Researcher: The target is the GreA/GreB C-terminal domain-containing protein of the transcription elongation factor family, from Alkalilimnicola ehrlichii: MSSSDVERLRPLLSVIERRNGGFKKAHLAALAGKLSVCREVSATAVPADIVTMNSLVAVQNLDSGEVYEFRLVFPGGYDAYGAYISVFSQLGSVLIGSKLGSVVALKSPKLQRLKVQEIRFQPEASGRFDL

The starting design is an 83-residue minibinder: MEKIDDPAEQERAIREGRALLAEPEVYGERDIEARMDRLHGLRVRLRRQRRLTPEGRRTKERLRRAMTFYLVRQLRLAEARNN

Modelled complex:
């Protein structure tokens, strides 16, 4: 994961942990674990096939064949039609740092297997290091 | 998936899709799930067509956007329940 993304995510997760006396949601605990052990690289060295913050990603539900397209955003993100998923949502937390072609699982409200089908926009690959 | 070329079925799916998209928003978890099932069904009916008219393509895309909208709402409700 890029150092820039980790540096922004870690403090936000710390605030959530402190406010609640720990992580009550399993996916946030898992995200915190991922951030604690991930390999950090500079934004210029991030592979183009890795989902990063502000990436525009298409995922395919492998059971239904449906494709969802959204941008992965920091908390407080936009909630208009078809636009944004928070990195602290169940889906966003498993997508950050995921490789193109990988399959992730959503457990709630029902089990869904989603494949990272396409990264349509990755800020780092497009030279956008200001996002 | 078996592809078909059935213009009359395509017209029916378009009309039903537009009607579903015009229905009021739903907010409860069970209603969202039911809405997403109906949206998916119409997208499947359009995906089965070998060729889509411009209206068919637009309707399929609008249904996709509605699916993403309800996925986001569904995830937010699941998060609120676990807080």
């Amino acid at each position: 994961m890029s150092s820039s993304d980790v540096e922004r995510l870690r403090p936000l997760l710390s605030v959530i942990e402190r406010r609640n006396g720990g992580f009550k949601k399993a996916h946030l605990a898992a995200l915190a674990g991922k951030l604690s052990v991930c390999r950090e690289v500079s934004a210029t060295a991030v592979p183009a096939d890795i989902v990063t913050m502000n990436s525009l990603v298409a995922v395919q539900n492998l059971d239904s064949g449906e494709v969802y397209e959204f941008r992965l955003v920091f908390p407080g993100g936009y909630d208009a039609y078809g636009a944004y998923i928070s990195v602290f949502s169940q889906l966003g937390s498993v997508l950050i740092g995921s490789k193109l072609g990988s399959v992730v699982a959503l457990k709630s409200p029902k089990l869904q297997r989603l494949k990272v089908q396409e990264i349509r926009f990755q800020p780092e690959a497009s030279g956008r290091f200001d996002l | 998936m078996e592809k078909i070329d059935d213009p009359a079925e395509q017209e029916r799916a378009i009309r039903e899709g537009r009607a579903l998209l015009a229905e009021p928003e739903v907010y409860g978890e069970r209603d969202i799930e039911a809405r997403m099932d109906r949206l998916h069904g119409l997208r499947v009916r359009l995906r089965r067509q070998r060729r889509l008219t411009p209206e068919g393509r637009r309707t399929k895309e609008r249904l996709r956007r509605a699916m993403t909208f309800y996925l986001v709402r569904q995830l937010r409700l699941a998060e609120a329940r676990n807080n």

Where do they meet?

Modeller: Binder helix 2 lies against target Ser64, Gly65 and Glu66. Helix 3 crosses the target strand bearing Tyr68 and Glu69 and continues toward target Leu91, Ser89 and Lys25. All structures and outcomes here are computed, and none is confirmed by experiment.

Researcher: Is the first trial, E11Q, expected to keep, gain or lose binding?

Modeller: Likely to keep it. Neither glutamate nor glutamine at this helix 1 position holds a target contact. Binder Arg76 loses its salt bridge to target Asp79 at no apparent cost. The starting design remains the current lead.

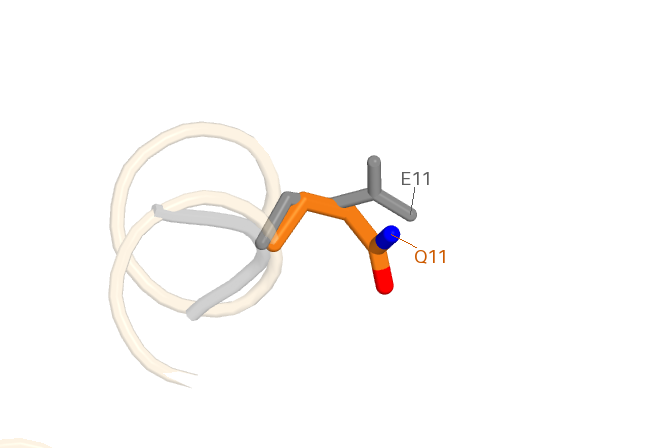
Close-up of E11Q, with the old side chain gray, the new one orange, and no target residue near enough to appear in blue. The close-ups each come from a single predicted structure, whose polar contacts are dashed; the text goes by what most predictions agree on, which may be fewer bonds.

Researcher: Give a verdict on R47L: tighter, looser or the same?

Modeller: Looser, by prediction. Arg47 in helix 2 hydrogen-bonds to the backbone of target Gly65. Leucine's side chain cannot do that, which may explain the loss, though the variant's placement is uncertain.

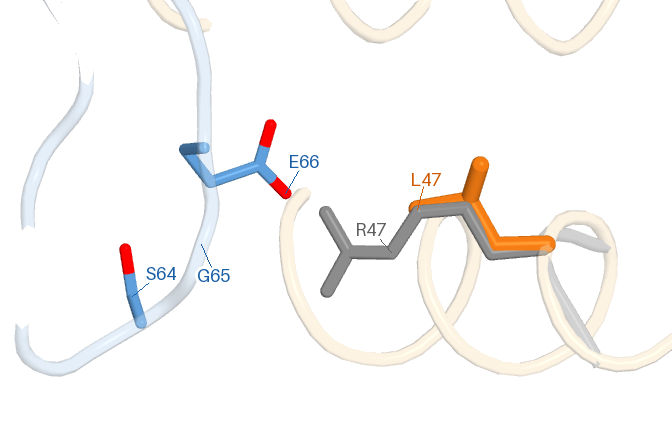
R47L laid onto the earlier design's pose, beside target Ser64, Gly65 and Glu66.

Researcher: I need a binder at least as good as the current lead. Does D37E clear that bar?

Modeller: Yes, as a predicted match, so the lead stays. The longer acid in helix 2 finds no lasting target partner, just like the aspartate. Binder Arg76 again lets go of target Asp79 without evident harm.

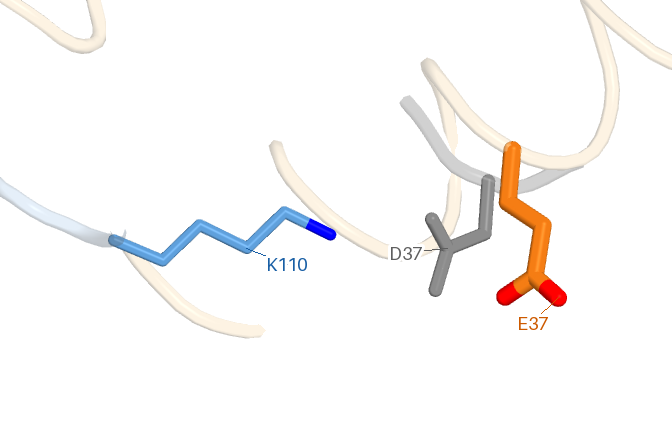
D37E with target Lys110.

Researcher: Should R47F with N83S keep, gain or lose binding?

Modeller: Likely to lose it. Phenylalanine cannot supply Arg47's hydrogen bond, and serine may be too short to replace Asn83, which hydrogen-bonds to target Lys25 from the binder's tail. With no reliable pose for the pair, their shares of the loss are unclear.

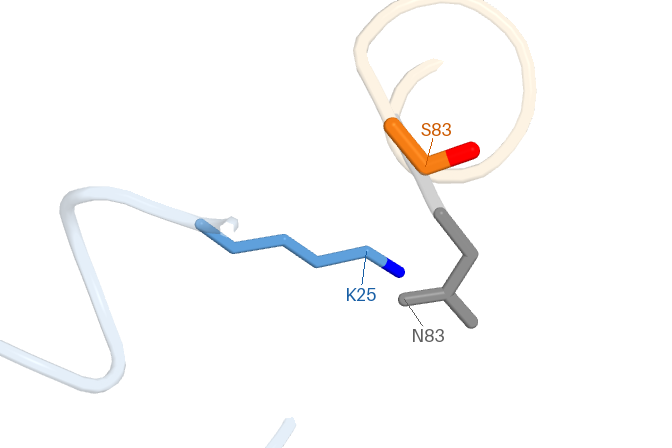
N83S with target Lys25.

Researcher: R43H with R47H: tighter, looser or the same?

Modeller: Looser, as modelled. In helix 2, Arg43 forms a salt bridge with target Glu66, while Arg47 reaches the neighbouring backbone. Histidine is shorter and mostly neutral, so it probably suits this acidic spot less well, but the new contacts cannot be assigned.

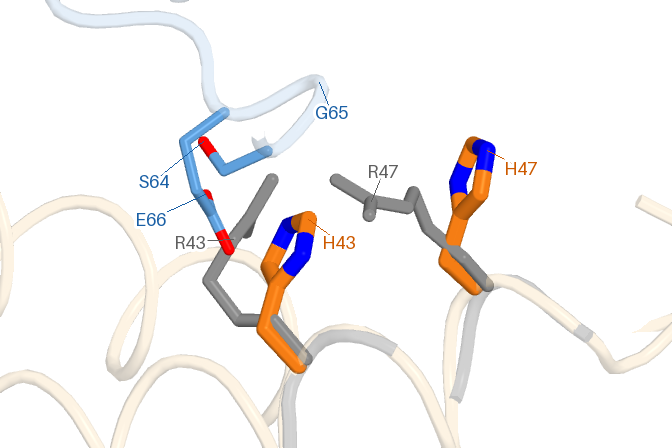
R43H and R47H laid onto the earlier design's pose, beside target Ser64, Gly65 and Glu66.

Researcher: Does L42I with P54G measure up to the current lead?

Modeller: Yes, it is predicted to surpass it by far and becomes the current lead. Neither position 42 in helix 2 nor 54 in helix 3 steadily touches the target, before or after. Binder Arg76 even loses target Asp79, and binder Glu79 its hydrogen bond to target Gln90, so contacts don't explain the gain. Replacing rigid proline with flexible glycine might let the helices settle differently, but neither mutation can be credited alone.

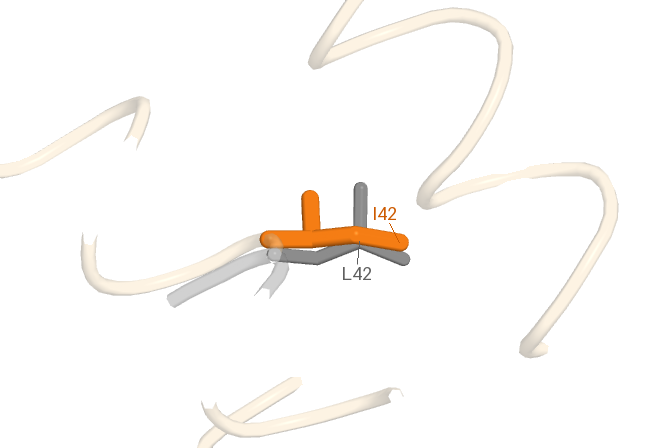
L42I, with no target residue close enough to draw.

Researcher: On that background, is E79Q expected to keep, gain or lose binding?

Modeller: Likely to lose it. Glu79, late in helix 3, rests against target Ser89 and hydrogen-bonds to its backbone. Glutamine gives up those contacts but keeps a backbone hydrogen bond to target Lys25, while binder Thr68 picks up target Ala83. The side chains are similar in size, which suggests the charge matters.

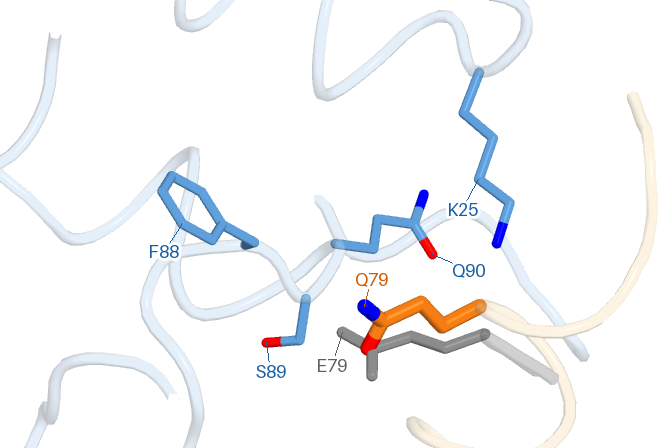
E79Q with target Lys25, Phe88, Ser89 and Gln90.

Researcher: What is the verdict on L71Q with R76L?

Modeller: Far looser, by prediction. In helix 3, Leu71 sits against target Tyr68, whereas Arg76 only grazes target Tyr84. A polar amide in a hydrophobic contact is a plausible cause, but the mutations come together and the variant has no dependable pose.

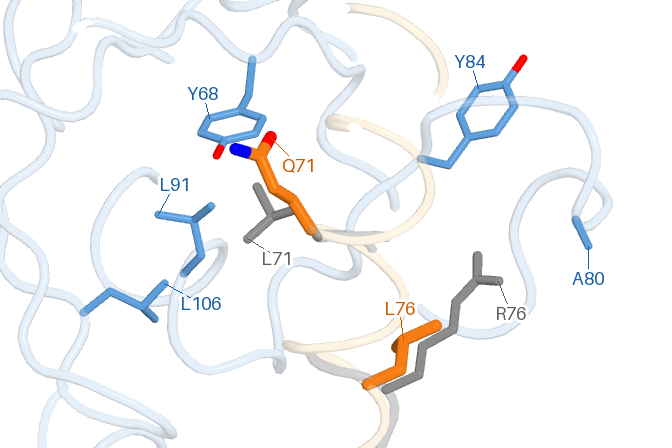
L71Q and R76L laid onto the earlier design's pose, with target Tyr68, Ala80, Tyr84, Leu91 and Leu106.

Researcher: Is E79R at least as good as the current lead?

Modeller: No, it is predicted to fall far short. Arginine keeps the backbone bond to target Lys25 and still touches target Ser89, but no longer hydrogen-bonds to it. A positive charge near that lysine may explain why this costs more than glutamine.

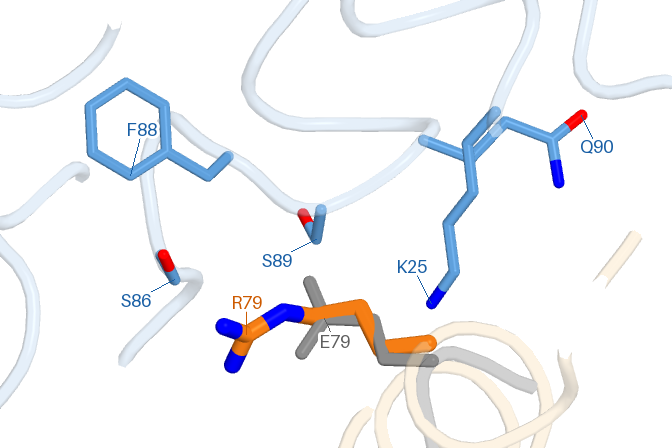
E79R with target Lys25, Ser86, Phe88, Ser89 and Gln90.

Researcher: Would R64Y with E79L keep, gain or lose binding?

Modeller: Likely to lose a great deal. Tyrosine cannot reproduce the salt bridge from Arg64 in helix 3 to target Glu69, and leucine lacks Glu79's carboxylate. Either could contribute, and how the variant sits is unresolved.

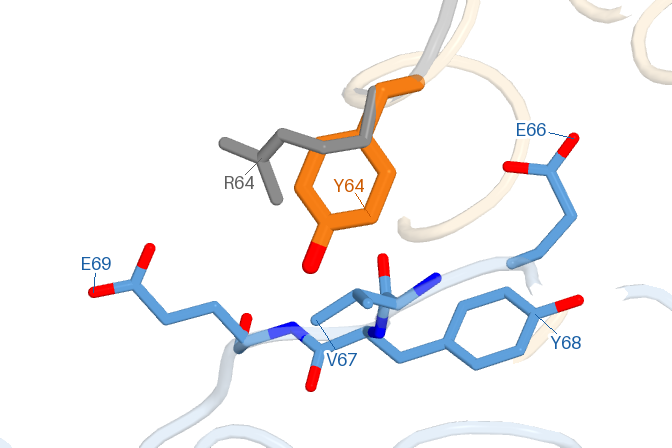
R64Y laid onto the earlier design's pose, with target Glu66, Val67, Tyr68 and Glu69.

Researcher: N82D: tighter, looser or the same?

Modeller: About the same, as computed, so the lead is unchanged. Asn82, at the end of helix 3, brushes target Lys25, and aspartate meets it more fully. Binder Glu79 meanwhile loses its hydrogen bond to target Ser89, perhaps offsetting any benefit.

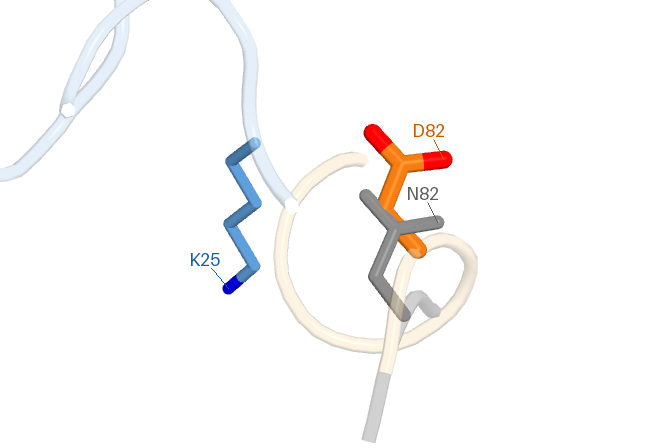
N82D with target Lys25.

Researcher: Does M67A reach the bar set by the current lead?

Modeller: No, it is predicted to fall short. Met67 in helix 3 spans target Glu66 and Tyr68, while alanine reaches only the tyrosine. Binder Arg43, Arg64 and Thr68 gain contacts along that strand, but Glu79 loses its hydrogen bonds to target Lys25 and Ser89. Methionine's bulk may help seat the whole helix.

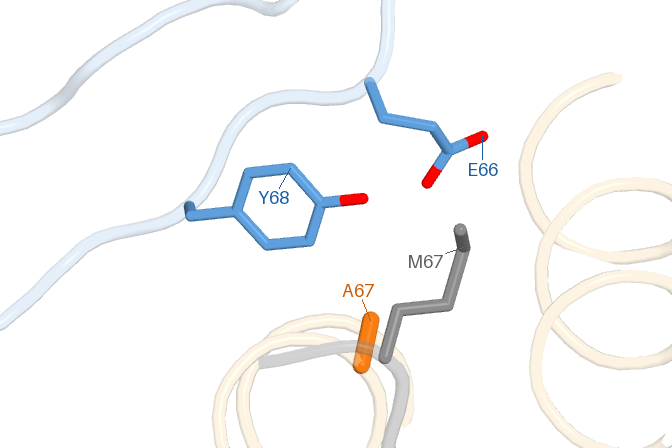
M67A with target Glu66 and Tyr68.

Researcher: Is R65Q expected to keep, gain or lose binding?

Modeller: Likely to gain, and it joins L42I and P54G in the current lead. Neither arginine nor glutamine at this helix 3 position makes a persistent target contact, so the contacts leave the improvement unexplained.

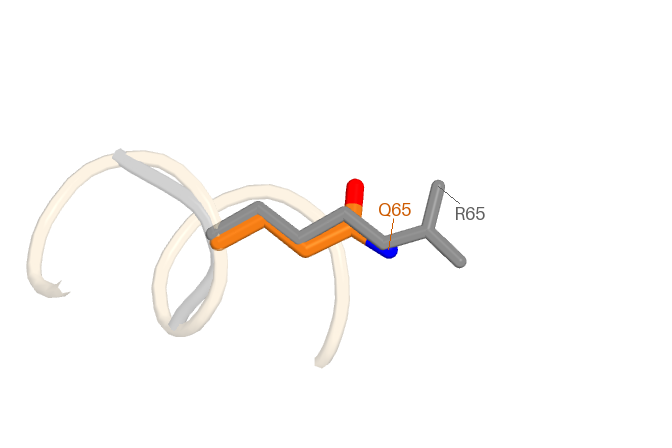
R65Q, with no target residue close enough to draw.

Researcher: Your verdict on R47K with Q74E?

Modeller: Looser, by prediction. In the current lead, Arg47 hydrogen-bonds to the backbone of target Ser64 and pairs with target Glu66. Lysine holds neither, hinting that arginine's reach and branched head matter beyond charge. In helix 3, Glu74 meets target Pro109 more fully than glutamine does, while binder Arg64 loses its salt bridge to target Glu69. Either mutation may contribute.

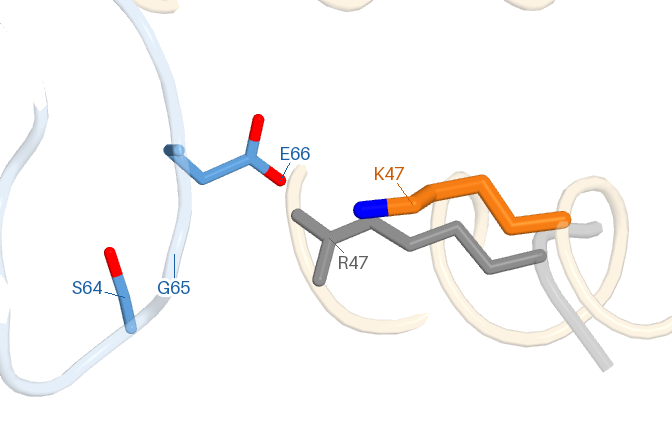
R47K with target Ser64, Gly65 and Glu66.

Researcher: Does L71F at least match the current lead?

Modeller: Yes, it is predicted to surpass it by a wide margin and is carried forward. Leucine touches only target Tyr68, while phenylalanine also reaches target Leu91 and Leu106, apparently filling a hydrophobic hollow. Binder Thr68 gains a hydrogen bond to the backbone of target Glu69, and binder Ala78 meets target Pro109, although Glu79 loses its backbone bond to target Lys25.

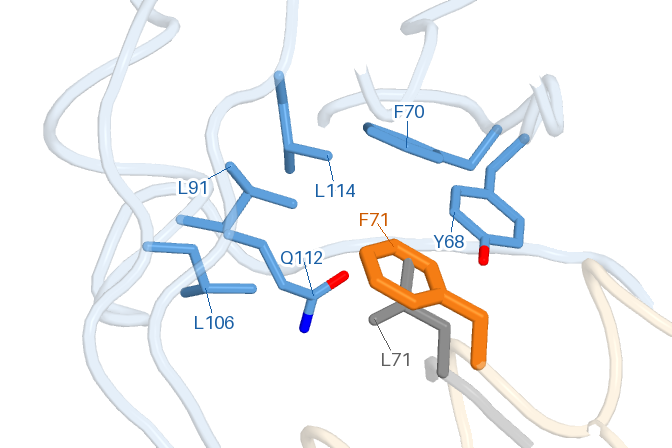
L71F with target Tyr68, Phe70, Leu91, Leu106, Gln112 and Leu114.

Researcher: Should R47Y with F71V keep, gain or lose binding?

Modeller: Likely to lose it heavily. Tyrosine cannot form Arg47's salt bridge to target Glu66, and valine is probably too small to span target Tyr68, Leu91 and Leu106. The variant cannot be placed reliably, and the two effects cannot be separated.

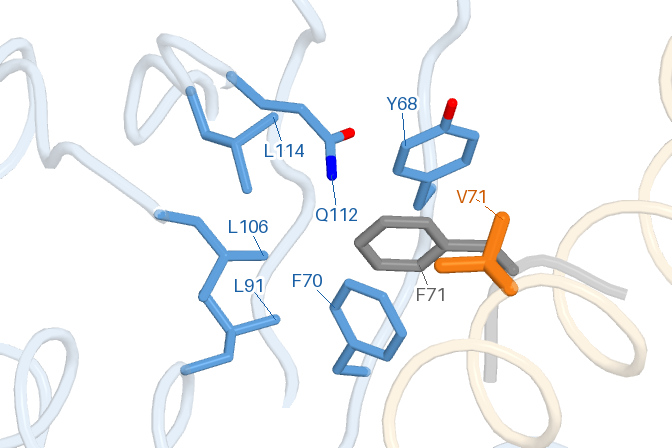
F71V with target Tyr68, Phe70, Leu91, Leu106, Gln112 and Leu114.

Researcher: Which design is best overall?

Modeller: The one carrying L42I, P54G, R65Q and L71F, with a confidently modelled interface and far better predicted binding than the start: MEKIDDPAEQERAIREGRALLAEPEVYGERDIEARMDRLHGIRVRLRRQRRLTGEGRRTKERLRQAMTFYFVRQLRLAEARNN

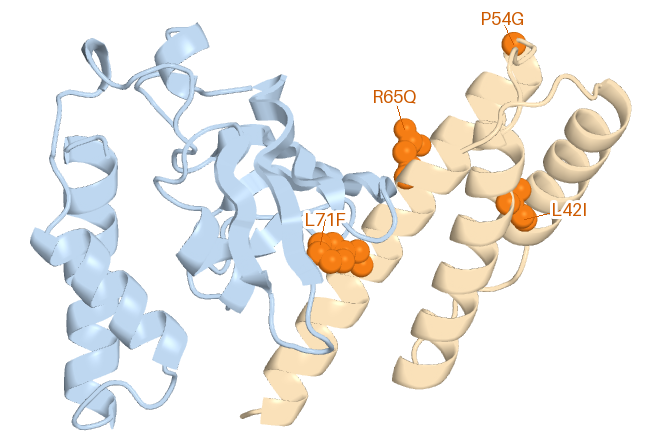
The whole final complex, with the target pale blue, the binder pale orange and side chains that differ from the start as orange spheres.

Researcher: What does this target want from a binder?

Modeller: The predictions favor a hydrophobic centre on helix 3, with phenylalanine at 71 against target Tyr68, Leu91 and Leu106, and methionine over alanine at 67. Binder Val72 and Leu75 extend that surface, though no trial varies them.

Around it, they favor arginines at 43 and 47 facing target Glu66, arginine at 64 facing target Glu69, and glutamate at 79 near target Ser89 and Gln90. The evidence for 43 and 64 comes only from paired mutations. Away from the interface, they favor Gln65 and the Ile42 and Gly54 pair.

They argue against shrinking 67, replacing Arg47, and neutralizing or reversing the charge at 79. Judging from paired mutations, small or polar side chains at 71 are also best avoided.